# Nanobody mutations against the TonB C-terminal domain-containing protein of *Avrilella dinanensis*

Target sequence: MRMIFAFLLLILSTDVSAQQDSVYVQTEVIVPETVTDSVDVPIRTNARFDKGLRAFRNYIAENFNFHNVNIEELNLDPQQAYYTVYLLFDIDENGNPQNFKPVNSTKENSVYKEAVRVVKSSRWVPATQNGKPISQTFSVPVSVYVEDLLGK

Starting nanobody, numbered sequentially along the chain: EVQLVESGGGLVEAGGSLRLSCVASGLTSSRNTMAWFRQVPGQEREFVSHITWKRGATYYADSVKGRFTISRDNAKNAMYLQMNELKPDDTAVYYCAASTSSVFLDNSDESFDFWGQGTQVTVSS

The predicted pose of the binder on its target:
């Protein structure tokens, strides 16, 4: 049963809109997908970063090493406010991030690779269904400011 | 310690203009982003606009694009929101917010660490 994965591919929802048509996906890109068992709606909890969304952002910011980024491959527009990569990944039944893919036309460049490296080491509370841990797929935008990339 | 102080709110007739100010103190990093949010009682806080420190790159919510202009005076550590063509739907408490993080996940209030106390804007019909 593979219905879950098609569901998370293109969460290019309207919640993230900005003037620059930011490629931000919706604010709650960690939104769980519904399991297919259609008979009775189970009690579900969503996977989440151990200390919440703000802690997740801070975790990424603290561990993202700009020295691992090769800025020449990015073809940065100096007037662009940020550079965004989109990560699709699973949080497994043990809370471990796995199976990373780029989505939303994200290239597998050094920004993407660094974002994956950092997120892969993170700790999550797994999703549950009727109290039992389950795997859950997420799409997460990671945006870094161009002025930080260019300033080194 | 970081403090953000808003001013410039008030009562204005529809079609009128207001200019909000936010003066920051205690922001020691050159890597900061400042933003305006607004909130109607009983509703979630809504993103309005943000501006980056060094390059002054700006973003606007669709609901205010073309009517509002965010700007910044780095010498005074101040941010401004010029609000033109005000509508009753713009009535809210307006908050100044700041983040010193080099990373953000979206324009939600979870991306900002420091907040002012807010200033009331009321637009009468």
């Amino acid at each position: 049963m593979r219905m879950i994965f098609a569901f998370l591919l293109l969460i290019l929802s309207t919640d993230v809109s900005a003037q620059q048509d930011s490629v931000y996906v919706q604010t709650e890109v960690i939104v769980p997908e519904t399991v297919t068992d259609s008979v009775d709606v189970p009690i579900r909890t969503n996977a989440r970063f151990d200390k919440g969304l703000r802690a997740f952002r801070n975790y990424i910011a603290e561990n993202f090493n700009f020295h691992n980024v090769n800025i020449e491959e990015l073809n940065l527009d100096p007037q662009q406010a940020y550079y965004t990569v989109y990560l699709l990944f699973d949080i497994d039944e043990n809370g471990n991030p796995q199976n990373f893919k780029p989505v939303n036309s994200t290239k597998e460049n050094s920004v993407y690779k660094e974002a994956v490296r950092v997120v892969k080491s993170s700790r999550w509370v797994p999703a549950t269904q009727n109290g039992k841990p389950i795997s859950q797929t997420f799409s997460v935008p990671v945006s870094v400011y161009v002025e930080d990339l260019l300033g080194k | 310690e970081v403090q953000l102080v808003e001013s410039g709110g008030g009562l204005v007739e529809a079609g009128g203009s207001l200019r909000l100010s936010c003066v920051a103190s205690g922001l020691t990093s050159s890597r900061n982003t400042m933003a305006w949010f607004r909130q109607v009682p009983g509703q979630e806080r809504e993103f309005v606009s943000h501006i980056t420190w060094k390059r002054g790159a700006t973003y606007y919510a669709d609901s205010v694009k073309g009517r509002f202009t965010i700007s910044r005076d780095n010498a005074k550590n101040a941010m401004y929101l010029q609000m033109n063509e005000l509508k009753p739907d713009d009535t809210a408490v307006y908050y100044c917010a700041a983040s010193t993080s080099s990373v953000f996940l979206d324009n939600s209030d979870e991306s900002f660490d420091f907040w002012g106390q807010g200033t009331q804007v009321t637009v009468s019909s």

All structures and binding effects were predicted by computation, and none was measured experimentally.

## p.Asp106Glu + p.Glu110Gln + p.Asp113Tyr

These three CDR3 mutations weakened the modelled interaction relative to the starting nanobody, which remained the incumbent. They removed two negative charges, but neither design docked reliably, so contacts could not explain the result.

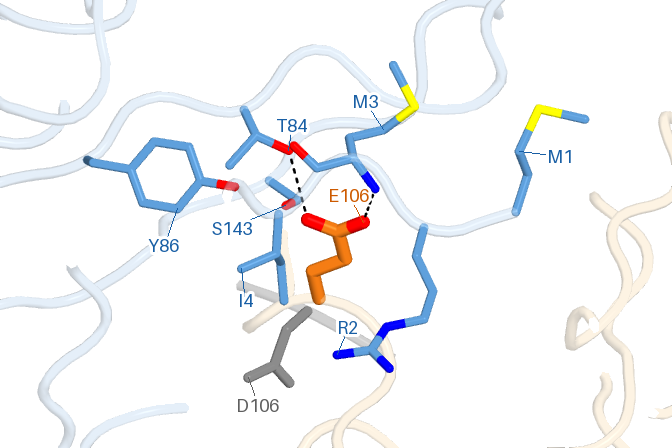
Binder p.Asp106Glu (old side chain gray, new orange) with target Thr84, Tyr86 and Ser143 (blue), the old binder overlaid on the new pose. Each close-up shows one of several predicted models, with close polar atoms joined by dashes; the text goes by what most predictions agree on, which may be fewer bonds.

## p.Tyr59Arg + p.Leu105Ser

Arginine at CDR2 position 59 and serine at CDR3 position 105 also gave a weaker modelled interaction. Both replaced largely hydrophobic side chains with polar ones, though the binding mode was too uncertain to suggest a cause.

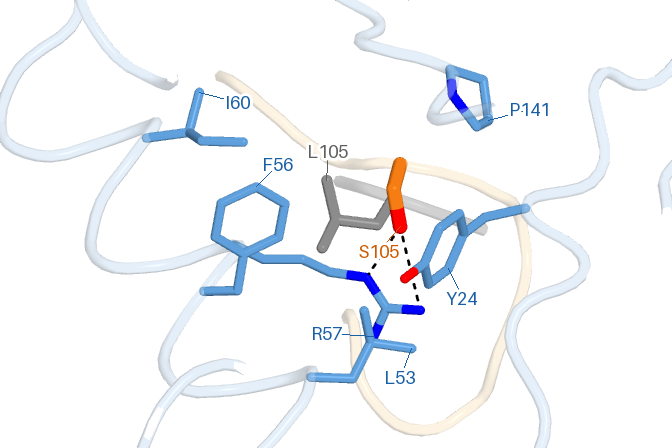
Binder p.Leu105Ser with target Leu53, Phe56, Arg57 and Ile60.

## p.Thr58Ala + p.Asp113Asn

The modelled interaction weakened when binder Thr58 became alanine and Asp113 became asparagine. The mutant lacked a CDR2 hydroxyl and a CDR3 charge, and still had no dependable placement on the target.

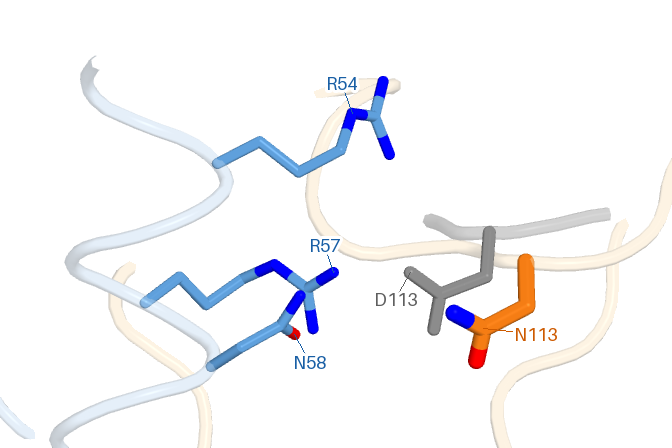
Binder p.Asp113Asn with target Arg54, Arg57 and Asn58.

## p.Tyr59Gln + p.Ser101Arg

Glutamine at binder position 59 and arginine at 101 left the modelled interaction essentially unchanged. Exchanging a ring for an amide and adding a positive charge produced no defined interface, and the starting design was kept.

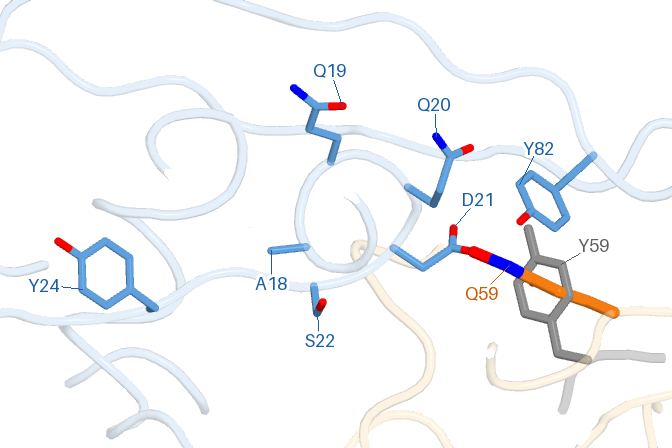
Binder p.Tyr59Gln with target Gln19, Asp21 and Tyr82.

## p.Trp53Arg + p.Asp106Gly

With arginine at CDR2 position 53 and glycine at CDR3 position 106, the modelled interaction became far stronger, and this mutant became the incumbent. A well-defined complex emerged in which binder Arg53 formed salt bridges with target Glu147 and Asp148 and lay against Tyr145 and Glu147. Binder Gly106 only grazed target Asp21 and Pro141.

Arginine plausibly complemented the acidic patch, while glycine may have eased repulsion near target Asp21 or let the loop bend. Their contributions were not separated.

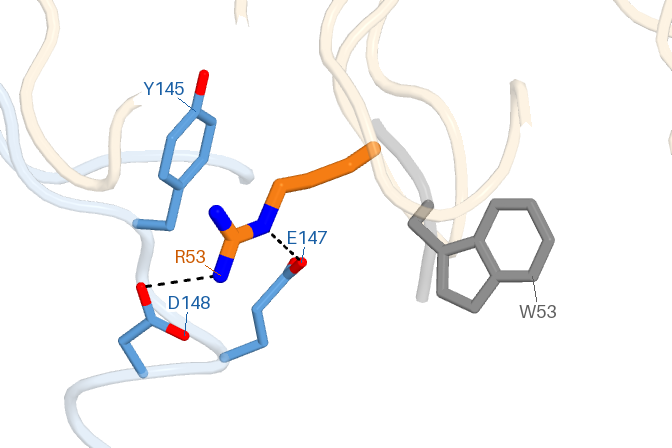
Binder p.Trp53Arg with target Tyr145, Glu147 and Asp148.

## p.Val103Thr + p.Phe104Asn + p.Leu105Gly

Replacing these three consecutive CDR3 residues made the modelled interaction much weaker. In the incumbent, binder Val103 rested on target Ile60 and Ala61, and binder Leu105 on target Leu53, Phe56, Arg57 and Val142. Binder Phe104 contacted target Tyr82 and Ser143, pairing with the latter through a backbone hydrogen bond. The mutant no longer docked reliably, probably because polar or absent side chains could not cover this largely nonpolar surface.

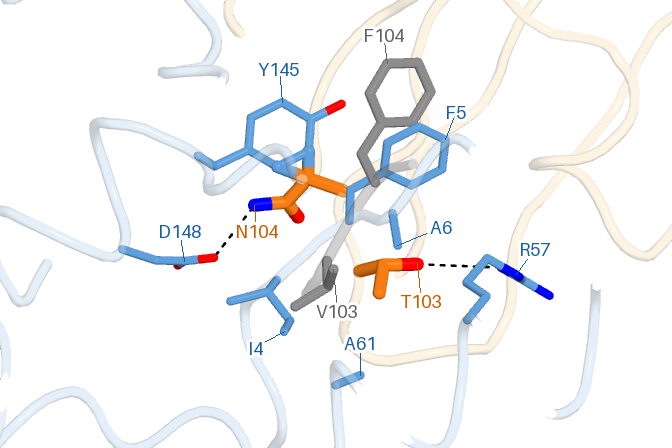
Binder p.Val103Thr + p.Phe104Asn with target Arg57, Ala61 and Tyr145.

## p.Phe104Glu + p.Gly106Asn

A large loss of modelled strength followed the introduction of glutamate at binder position 104 and asparagine at 106. A charge replaced the ring that had lain against target Tyr82 and Ser143, and the defined binding mode disappeared. Lost aromatic packing, reduced loop flexibility or both may have been responsible.

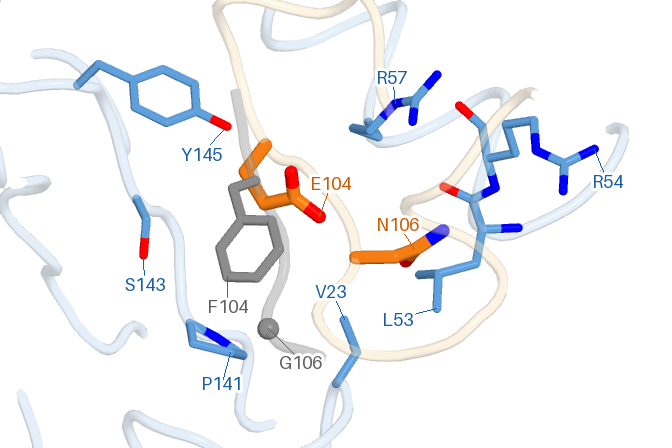
Binder p.Phe104Glu + p.Gly106Asn, overlaid on the earlier design's pose, with target Pro141, Ser143 and Tyr145.

## p.Ser102Lys + p.Val103Ile

Lysine at CDR3 position 102 and isoleucine at 103 strengthened the modelled interaction, and both were carried forward. Whereas binder Ser102 had made only glancing contacts, Lys102 lay against target Ala61 and Phe66. Binder Ile103 kept valine's contacts with target Ile60 and Ala61 and also reached Arg57 and Phe64, suggesting that the longer side chains filled this surface better. Elsewhere, binder His50 gained a hydrogen bond to target Tyr82, while binder Thr52 lost its packing against target Tyr145.

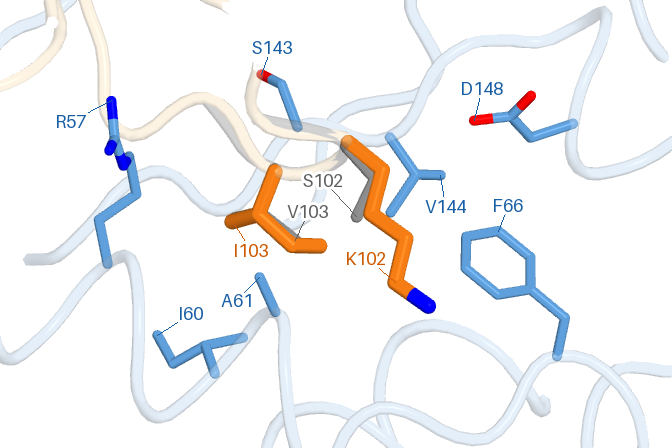
Binder p.Ser102Lys + p.Val103Ile with target Arg57, Ile60, Ala61 and Phe66.

## p.Lys102Trp + p.Asp113Tyr

The modelled interaction was far weaker with tryptophan at binder position 102 and tyrosine at 113. Binder Asp113 had formed a salt bridge with target Arg57, which tyrosine could not reproduce, and tryptophan may have been too bulky beside target Ala61 and Phe66. No reliable complex remained to distinguish these explanations.

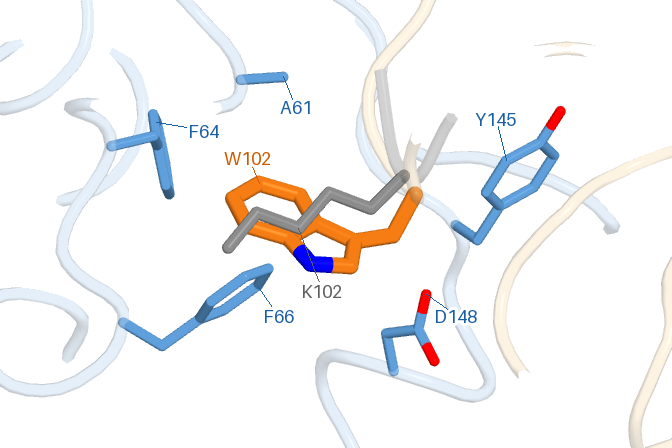
Binder p.Lys102Trp with target Ala61, Phe64 and Phe66.

## p.Tyr59His + p.Asn107Asp

Changing binder Tyr59 to histidine and Asn107 to aspartate weakened the modelled interaction. Tyr59 had packed against target Tyr82, but the smaller histidine found no consistent partner, and binder His50 lost its hydrogen bond to that same target residue. Binder position 107 stayed peripheral, brushing target Ser22. Poorer engagement of target Tyr82 may have outweighed added packing between binder Arg53 and target Glu147.

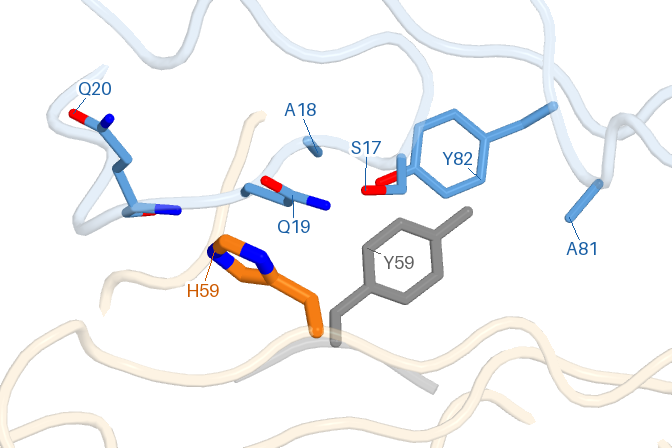
Binder p.Tyr59His with target Gln19, Ala81 and Tyr82.

## p.Ala57Thr

On its own, p.Ala57Thr in CDR2 made the modelled interaction stronger and yielded the next incumbent. Alanine had scarcely reached target Ala81, whereas threonine packed against it. The larger, branched side chain probably closed a small gap.

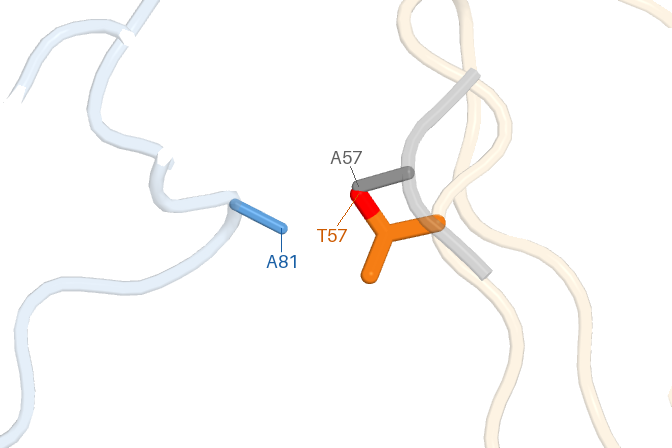
Binder p.Ala57Thr with target Ala81.

## p.Ser101Asp + p.Asp109Asn + p.Asp113Asn

This redistribution of CDR3 charge sharply weakened the modelled interaction. In the incumbent, target Arg57 had packed against binder Ser101 and formed a salt bridge with binder Asp113, while binder Asp109 only skimmed target Arg54. The mutant's placement was uncertain. Loss of the salt bridge was a plausible cause, and the new aspartate at 101 evidently did not rescue the design.

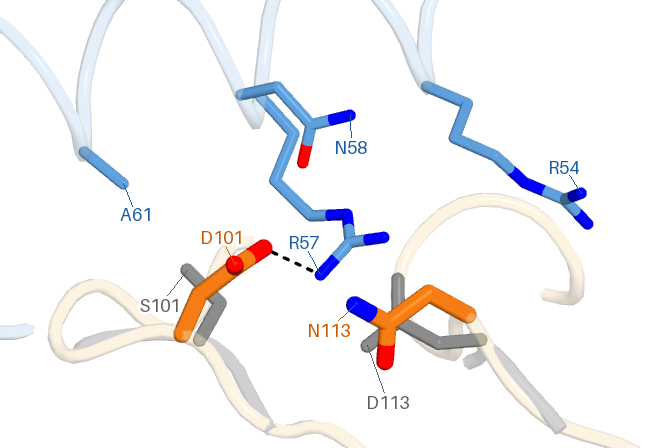
Binder p.Ser101Asp + p.Asp113Asn with target Arg54, Arg57, Asn58 and Ala61.

## p.Thr33Ala + p.Ser99Leu + p.Thr100Pro

The modelled interaction grew stronger with alanine at CDR1 position 33 and leucine and proline at CDR3 positions 99 and 100, so all three entered the incumbent. Binder Ala33 packed against target Tyr145, to which threonine had hydrogen-bonded. Binder Leu99 turned a marginal contact with target Arg57 into packing. Pro100, like the threonine before it, made no persistent contact, but may have stiffened the loop.

The nanobody also shifted. Binder His50 and Thr52 gave up contacts with target Tyr82 and settled against target Tyr145, with His50 supplying a hydrogen bond, while binder Arg53 stopped packing there. The gain could not be assigned to any one mutation.

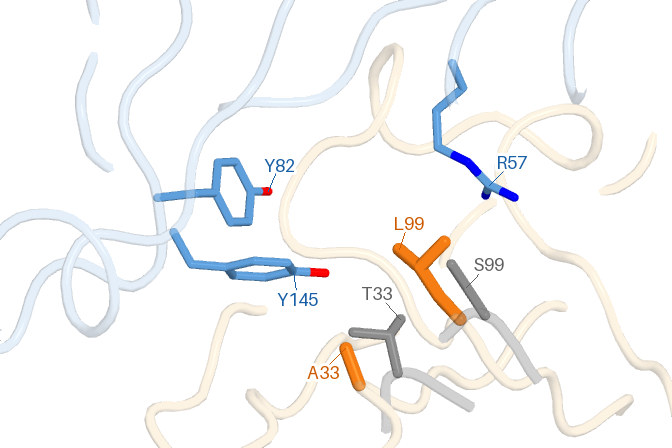
Binder p.Thr33Ala + p.Ser99Leu with target Arg57, Tyr82 and Tyr145.

## p.Arg53His + p.Tyr59Leu + p.Phe104Trp

Together, these mutations left the modelled interaction much weaker. Binder Leu59 and Trp104 kept their predecessors' partners. Binder His53 hydrogen-bonded to target Glu147 and Asp148 but lacked arginine's salt bridge to Asp148, and binder Lys54 lost its bridge to that residue too. Packing of binder Thr57 against target Gln79 also disappeared, as did the hydrogen bond from binder Asn107 to target Tyr82. Because histidine is mostly neutral, poorer charge pairing was a likely contributor, although it was not tested alone.

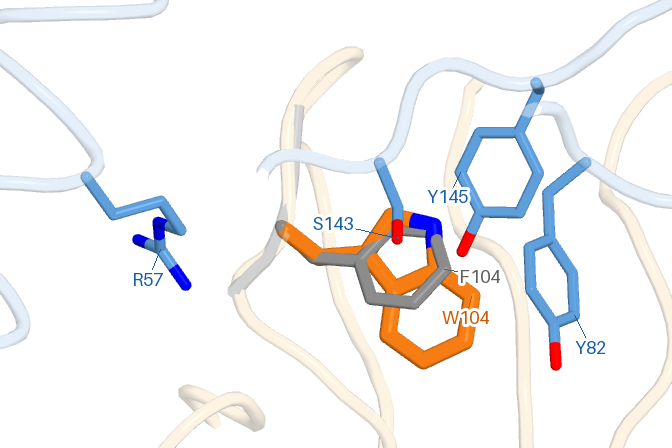
Binder p.Phe104Trp with target Arg57, Tyr82, Ser143 and Tyr145.

## p.Phe104Met

The single mutation p.Phe104Met produced a weaker modelled interaction. Methionine preserved the packing against target Tyr82, Ser143 and Tyr145 and the backbone bond to Ser143. Other changes were mixed: binder Ile103 exchanged target Val144 for Arg57, binder Thr57 lost target Gln79, and binder His50 and Gly106 gained contacts with target Tyr82 and Pro141, respectively. Contacts alone did not explain the decline, though a rigid phenyl ring may have fitted better than a flexible chain.

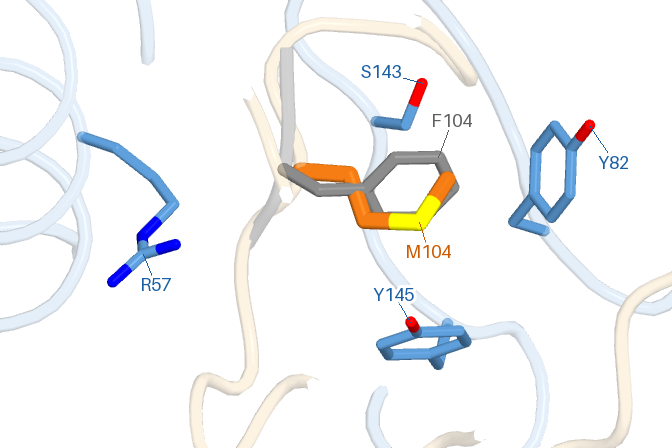
Binder p.Phe104Met with target Arg57, Tyr82, Ser143 and Tyr145.

## p.Leu105Ser + p.Asn107Gln

Serine at binder position 105 and glutamine at 107 greatly weakened the modelled interaction. Leu105 had rested against target Val23 and Arg57, while Asn107 had hydrogen-bonded to target Tyr82 and paired with the backbone of target Asp21. The mutant had no dependable binding mode, perhaps because serine removed nonpolar bulk or the longer amide disturbed hydrogen-bond geometry.

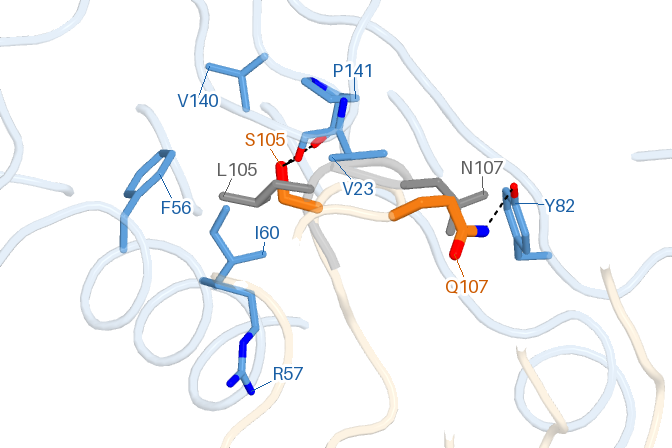
Binder p.Leu105Ser + p.Asn107Gln with target Val23, Arg57 and Tyr82.

## p.Lys54Asn + p.Leu105Ser + p.Ser111Asp

In this triple mutant, the modelled interaction became far weaker. Binder Lys54 had formed a salt bridge with target Asp148, and binder Ser111 a backbone hydrogen bond with target Arg57. Removing lysine's charge and leucine's bulk while adding an acid left no reliable complex. Every mutant containing p.Leu105Ser fared worse, which implicated that mutation without isolating it.

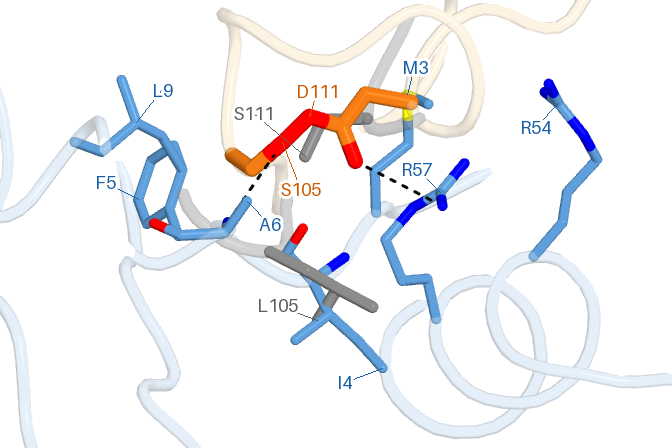
Binder p.Leu105Ser + p.Ser111Asp with target Phe5, Arg54 and Arg57.

## The final design and the target's preferences

The best design combined p.Thr33Ala + p.Trp53Arg + p.Ala57Thr + p.Ser99Leu + p.Thr100Pro + p.Ser102Lys + p.Val103Ile + p.Asp106Gly. Its interface was confidently predicted, and its modelled interaction was far stronger than that of the starting nanobody.

Final sequence: EVQLVESGGGLVEAGGSLRLSCVASGLTSSRNAMAWFRQVPGQEREFVSHITRKRGTTYYADSVKGRFTISRDNAKNAMYLQMNELKPDDTAVYYCAALPSKIFLGNSDESFDFWGQGTQVTVSS

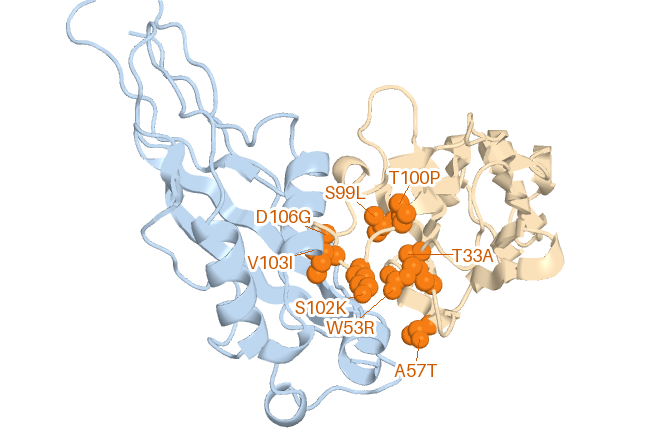
The final complex, with the target pale blue, the binder pale orange and side chains differing from the start as orange spheres.

The predictions favored a hydrophobic CDR3 segment: Ile103 against target Ile60, Ala61, Phe64 and Val144; Phe104 against target Tyr82, Ser143 and Tyr145; and Leu105 against target Val23 and Arg57. Around it, they favored long side chains at binder positions 99 and 102, threonine at 57 against target Ala81, tyrosine at 59 against target Tyr82, and binder Ala33 and His50 against target Tyr145.

They also favored complementary charges, with binder Arg53 and Lys54 facing target Glu147 and Asp148, and binder Asp113 facing target Arg54 and Arg57. Although most evidence came from combined mutations, the predictions argued against neutralizing these binder charges, making positions 103–105 polar, or replacing Phe104, even with the hydrophobic methionine.